Scientist: What is the target, and where does the binder sit?

Colleague: It is a sugar acetyltransferase from Thalassospira marina, possibly just one domain. The site is mostly loops, plus a little helix.

Scientist: The target sequence is MSSPNKYIFWGSAGHAKVLRDTLNVKDSQVIALFDNDKNKTSALKDVPIYYGWAGFRKWRQEYPLEDVSAAVAIGGTSGYDRVEIGLRFLDTGITTPTIVHDTASVSLSANINQGCHILAQTVISSDVILGEFTIVNNCGSVDHECTLGKGVHIAPGAVLCGCVTVGDYTMIGAGSVILPRLNIGEGAVVGAGSVVTRDVPDYTIVAGNPAKIIVRKK

The starting minibinder, our first parent sequence, is GEWFVSADDDVDDDLAQEIIREIQGDPSAEAPEEQLEAFIRMIEAFKALVEVEDDDDASDEERREAMERYKEAFREAMRARDRAQDEAEARR

Backbone model:
Amino acid sequence: MSSPNKYIFWGSAGHAKVLRDTLNVKDSQVIALFDNDKNKTSALKDVPIYYGWAGFRKWRQEYPLEDVSAAVAIGGTSGYDRVEIGLRFLDTGITTPTIVHDTASVSLSANINQGCHILAQTVISSDVILGEFTIVNNCGSVDHECTLGKGVHIAPGAVLCGCVTVGDYTMIGAGSVILPRLNIGEGAVVGAGSVVTRDVPDYTIVAGNPAKIIVRKK
Amino acid sequence: GEWFVSADDDVDDDLAQEIIREIQGDPSAEAPEEQLEAFIRMIEAFKALVEVEDDDDASDEERREAMERYKEAFREAMRARDRAQDEAEARR
């Protein structure tokens, strides 16, 4: 079985460096970067950067025969945008395979959809479901029977206990802990280092130990 | 304690900065102006959403519109946060 040899990335920041390193171990190369921000330079040495979808179309006109896969190297709290970009790559006929670091521990019973990034020293336990374009970042741990939506980001060192549900686009902040059987809503943000002991509503920011809602009506 | 934002509360750089510090887990973080402005707009959109949700006379369409405006402002705030982190990493 062979992996794709050539990738294009959307996103010229730190996540791109992490993904490139993961792909280098697999003998895959990144040949172009795309980003909406015209002030960014290429995060990857010797890899050209192009800007916006206009930049992508220009690149594709120059290189119409390149057989590539795409990765959306956008981390942080921008899961909605990561999914939208990923879907647009798919609409152009370019695949977005899931990338798994060799040191990740992934259960055979896990269901991991396309476009995910499962990074170094992570655990994806029994019967976990990951929606498309979800990131489980370095040292993240997703315990048994968790269900994560699309565009979720489990930031470095975060721990989800068993049977946790996480809605689309949510970021679980670095080093945070989500206690068992909790429901974390869509578009939520869990602050770094938090301990979440109760359900979190959609589009809600919580932080602290125990985590508390930061912006909420009296 | 819980954080409360009402229609009468002032939304300013200090409130936005405090929220950003909580998200990052860093009480010394200093957000750039673009990030503060985006967070202020998000909090203002949240206050507007709460007003609509508390209005028993609001239509289902008005409730959906207020929620969509809040979601958009939330996403803009998160984009600004991510840009600020990217710029900080690039300067290291």

Colleague: The structures and effects on binding are all computed estimates, not measurements.

Scientist: Does I19K+D54L improve or spoil binding? Binder Ile19 packs on target Ile214 and Val215, and Asp54 forms a salt bridge with target Lys217.

Colleague: It is predicted to spoil it badly. Lys19 keeps only Ile214, and Leu54 loses the bridge. Putting charge against a greasy patch and removing an ion pair could both hurt.

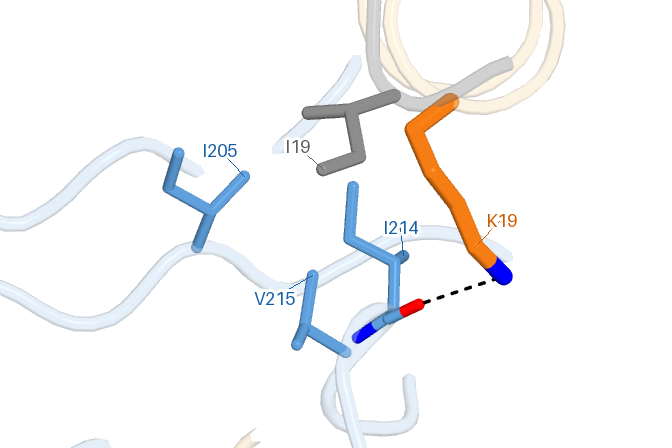
I19K beside target Ile205, Ile214 and Val215, with old side chains gray, new ones orange and target residues blue. Dashes in these pictures mark polar contacts in a single prediction; some don't hold up in repeat predictions, and the text doesn't count them.

Scientist: Would M42L+R75E be a step backward? Binder Met42 touches target Ile205, while Arg75 lies against target Tyr80 and hydrogen-bonds to Tyr203.

Colleague: Yes, predicted binding worsens sharply, and the binder cannot be placed reliably. Glutamate may suit those aromatic rings poorly, but either change could be responsible.

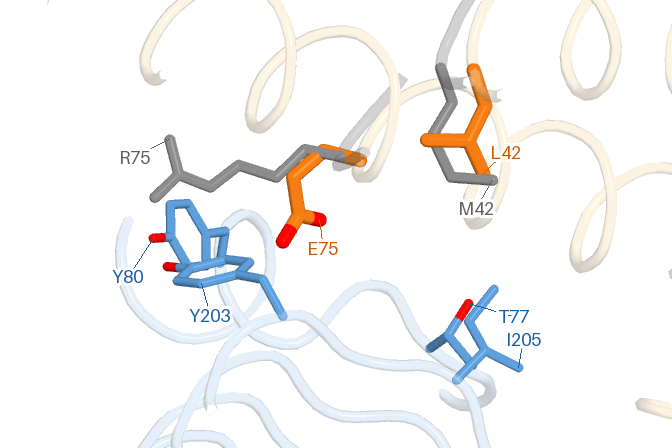
M42L and R75E with target Thr77, Tyr80, Tyr203 and Ile205.

Scientist: Is V50A+R75Q an improvement? Binder Val50 touches target Lys217, and Arg75 has its tyrosine contacts.

Colleague: No, a predicted step backward. Ala50 loses contact, and Gln75 only grazes the tyrosines, perhaps because it is too short.

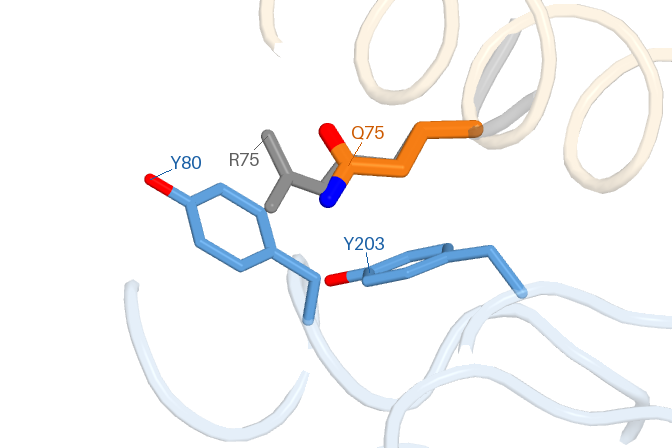
R75Q beside target Tyr80 and Tyr203.

Scientist: Does V5I+R75K help or hurt? Besides Arg75, it alters binder Val5, which touches target Val215 and pairs backbones with Arg216.

Colleague: It is expected to hurt. Ile5 keeps Val215 but loses the backbone bond, and Lys75 keeps Tyr80 but loses Tyr203. Positive charge alone may not replace arginine's broad, flat tip.

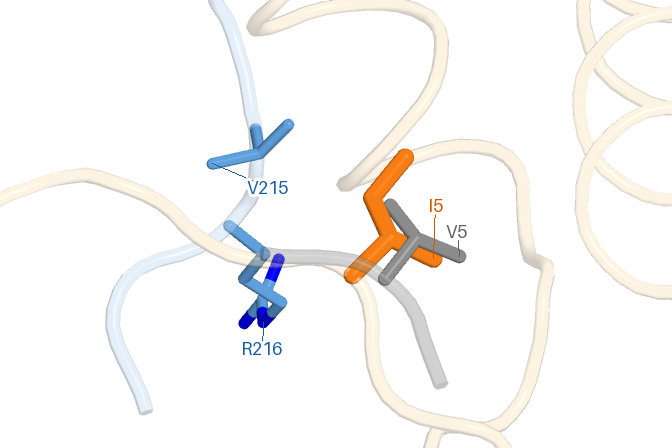
V5I beside target Val215 and Arg216.

Scientist: Would I23K+Y70F+R79Q set us back? Binder Ile23 touches target Ile205 and bonds to Ala192 backbone to backbone. Tyr70 packs on target Tyr203 and bonds to its backbone, and Arg79 pairs with target Asp81.

Colleague: Yes, a long way in the prediction, with no dependable placement. The variant puts charge on a hydrophobic surface and removes a hydroxyl and a salt bridge, so the blame cannot be divided.

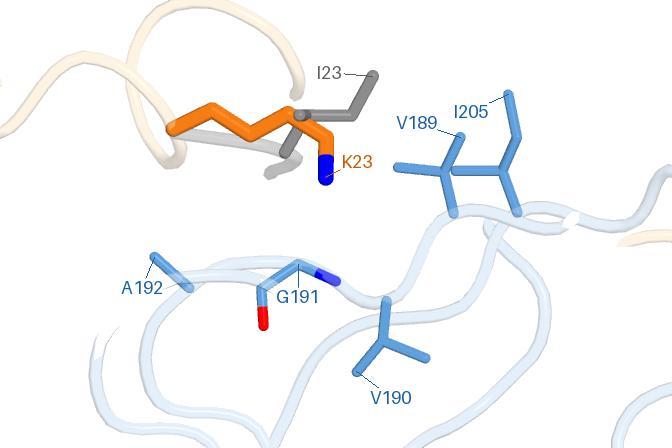
I23K near target Val189, Ala192 and Ile205.

Scientist: Does R75W+E89Y beat the parent sequence? Binder Arg75 meets the tyrosines, and Glu89 only brushes target Gly14.

Colleague: No, they are predicted to be roughly equal. Trp75 rests against target Tyr80, Tyr169, Gly187 and Tyr203, while Tyr89 skims target Lys17. A broad ring may compensate for the lost hydrogen bond.

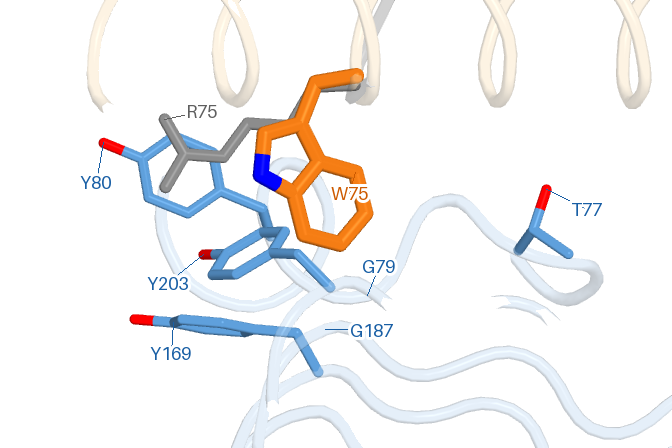
R75W among target Tyr80, Tyr169, Gly187 and Tyr203.

Scientist: What does F74R+R92S do to binding? Binder Phe74 covers target Val189, Tyr203 and Ile205, and Arg92 has no lasting contact.

Colleague: Modelled binding falls steeply. Ser92 stays free. Arg74 bonds to the backbone of target Gly187 and Ala188 but leaves Val189 and Ile205, and binder Arg75 loses its hydrogen bond. The new bonds probably cannot repay the lost packing.

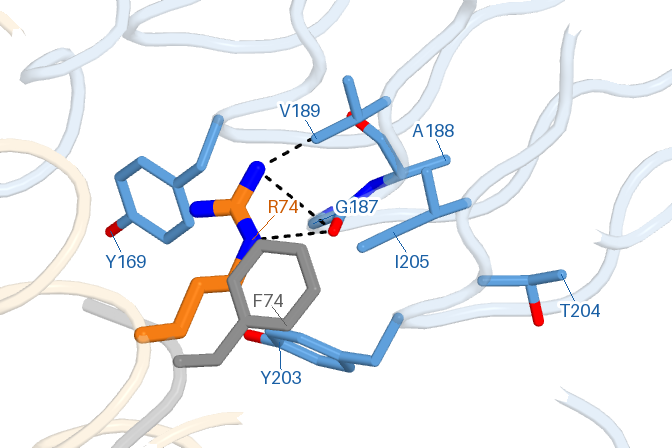
F74R near target Gly187, Ala188, Val189, Tyr203 and Ile205.

Scientist: Would F46H+D82N be a step backward? Binder Phe46 touches target Val215 and Arg216. Asp82 sits against target Gly76 and hydrogen-bonds to Thr77 and Ser78.

Colleague: No, a predicted step forward, and this becomes the parent sequence. His46 keeps the same partners. Asn82 bonds to Thr77, Ser78 and now the backbone of target Gly75. An amide donates as well as accepts hydrogen bonds, which may suit this loop, though neither change is tested alone.

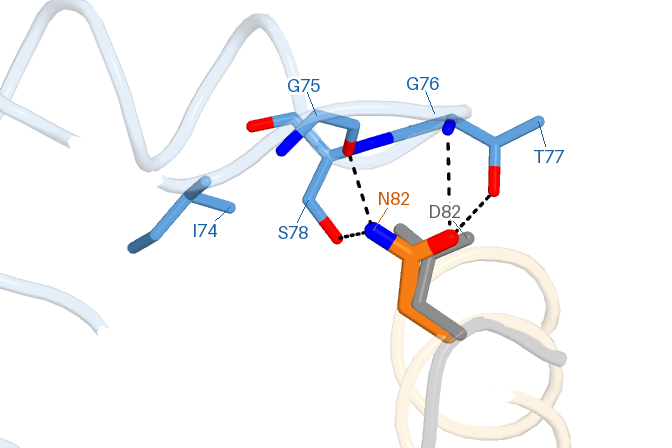
D82N beside target Gly75, Gly76, Thr77 and Ser78.

Scientist: Is E2D+I23T an improvement on that? Binder Glu2 touches target Lys212, and Ile23 now packs on both Val189 and Ile205.

Colleague: No, a large predicted step backward. Asp2 makes only glancing contact. Thr23 keeps Ile205 and the Ala192 bond but loses Val189, as does binder Met78. Threonine may be too small and polar here.

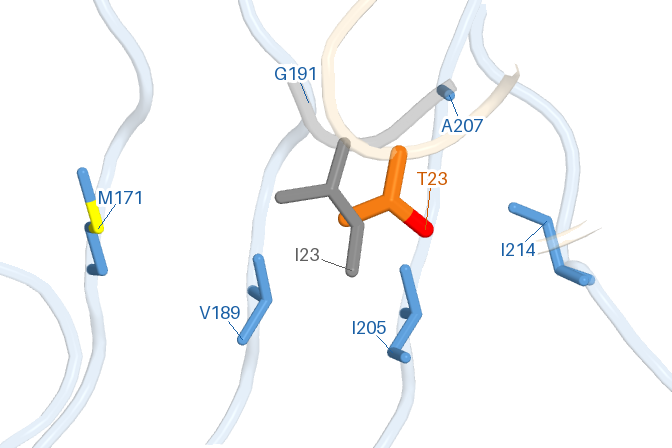
I23T near target Met171, Val189, Ile205 and Ile214.

Scientist: Does W3Q+Y70M improve or spoil binding? Binder Trp3 rests on target Ile214, and Tyr70 holds target Tyr203.

Colleague: Neither, by prediction. Gln3 shifts to target Arg216, and Met70 packs on Tyr203 without the hydrogen bond. Binder Phe74 loses Val189 and Ile205, but new backbone bonds from binder Val5 and Ala7 to Arg216 may offset the losses.

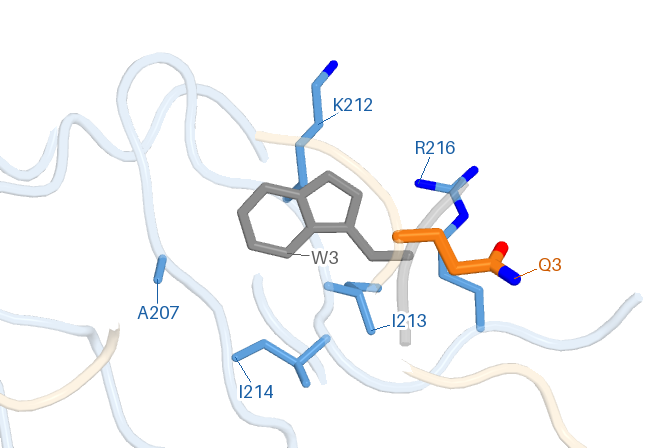
W3Q near target Ile213, Ile214 and Arg216.

Scientist: Would I19V+R75L+R79E lose ground? Binder Ile19 touches target Ile214, Arg75 the tyrosines, and Arg79 target Asp81.

Colleague: Yes, predicted binding is much worse. Val19 keeps Ile214, but Leu75 loses contact and Glu79 sits close to Asp81. Repulsion between those acids plausibly adds to the loss.

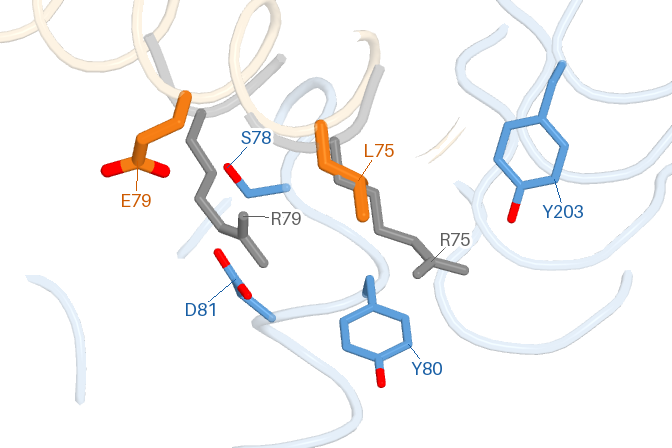
R75L and R79E with target Tyr80, Asp81 and Tyr203.

Scientist: Is Q17L+V50N+R81Y an improvement? Binder Gln17 has no stable contact, Val50 touches target Lys217, and Arg81 touches target Thr77 and Met171.

Colleague: Yes, a predicted improvement, carried forward as the parent sequence. Leu17 and Asn50 make no lasting contact, Tyr81 keeps only Thr77, and binder Asn82 now packs on target Gly76. These contacts do not clearly explain the gain.

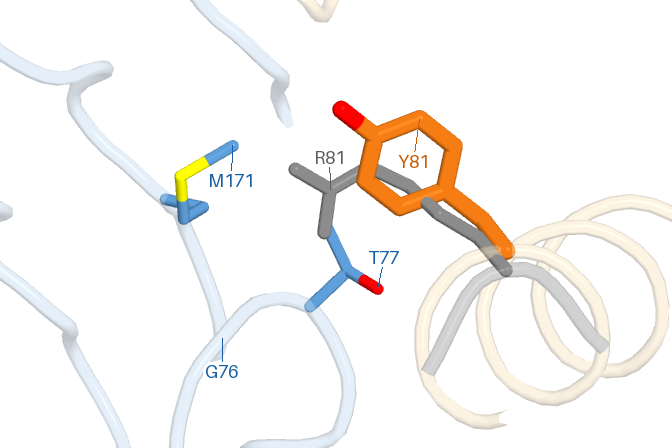
R81Y near target Gly76, Thr77 and Met171.

Scientist: Does F74L+R75N+M78N help or hurt? Binder Phe74 covers its hydrophobic patch, Arg75 meets the tyrosines, and Met78 packs on target Thr77 and bonds to it through its backbone.

Colleague: It is predicted to hurt greatly, leaving no trustworthy placement. Shrinking these neighbors together probably strips too much packing from the third helix.

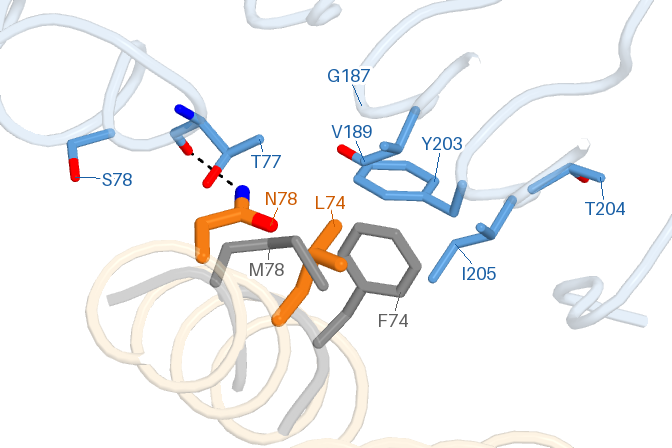
F74L and M78N near target Thr77, Val189, Tyr203 and Ile205.

Scientist: Would G1K+Q24F+D86E be a step backward? Binder Gly1 is free, Gln24 grazes target Ala192, and Asp86 now only brushes target Ala13 and Lys40.

Colleague: Yes, computed binding worsens. Lys1 stays free and Phe24 still just grazes Ala192, while Glu86 packs on Ala13 and forms a salt bridge with Lys40. The added contacts leave the decline unexplained.

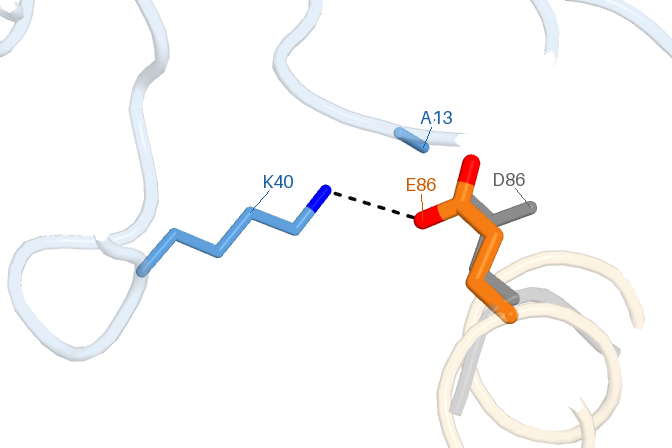
D86E beside target Ala13 and Lys40.

Scientist: Does E2D+S28T+V52A improve on the parent sequence? None of these binder residues currently holds a steady contact.

Colleague: No, it is modelled as roughly equal. Asp2 brushes target Ile213, and the others stay clear. That suggests I23T was the costly change in the earlier E2D variant, though the parent sequence differed.

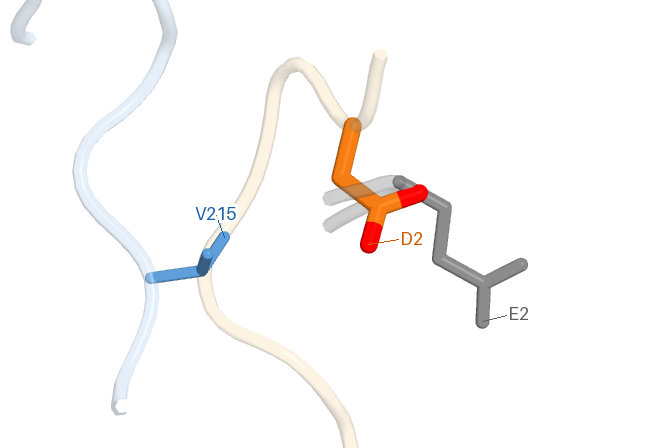
E2D near target Val215.

Scientist: Does D9K+L15Q+Y81Q improve or spoil binding? Binder Asp9 and Leu15 touch target Arg216, and Tyr81 touches target Thr77.

Colleague: It seems to do neither in the prediction. Lys9 and Gln15 lose contact, and Gln81 scarcely reaches Thr77, so those contacts appear dispensable.

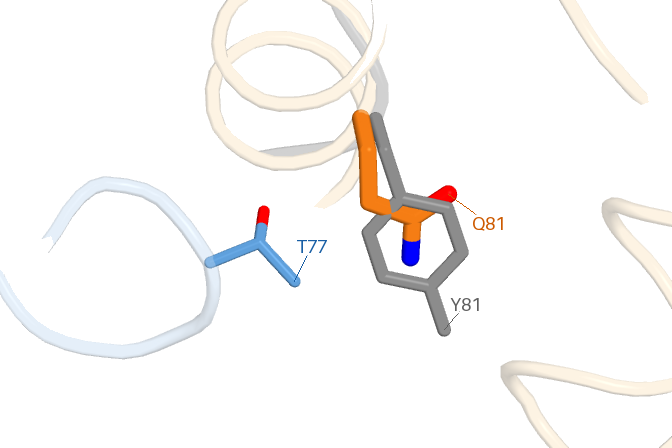
Y81Q beside target Thr77.

Scientist: Which design is best overall?

Colleague: The one combining Q17L+F46H+V50N+R81Y+D82N. It is predicted to be far better than the start, with a confidently modelled interface.

Its sequence is GEWFVSADDDVDDDLALEIIREIQGDPSAEAPEEQLEAFIRMIEAHKALNEVEDDDDASDEERREAMERYKEAFREAMRAYNRAQDEAEARR

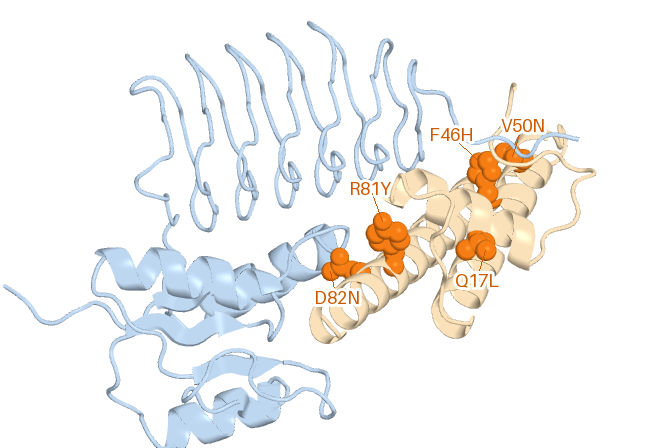
The final complex, with the target pale blue, the binder pale orange and side chains that differ from the start as orange spheres.

Scientist: So what does this target want from a binder?

Colleague: The predictions favor hydrophobic side chains over target Val189, Ile205 and Ile214, supplied by binder Ile19, Ile23, Met42 and Phe74. They favor something broad at binder 75, arginine or tryptophan, against target Tyr80 and Tyr203, with tyrosine or methionine at binder 70. They also favor binder Arg79 opposite target Asp81, and Met78 and Asn82 along the target loop from Gly75 to Ser78.

They disfavor charged or small polar residues on the hydrophobic patch, smaller side chains at binder 75 and an acid facing target Asp81. Since every variant combines changes, each preference remains an inference.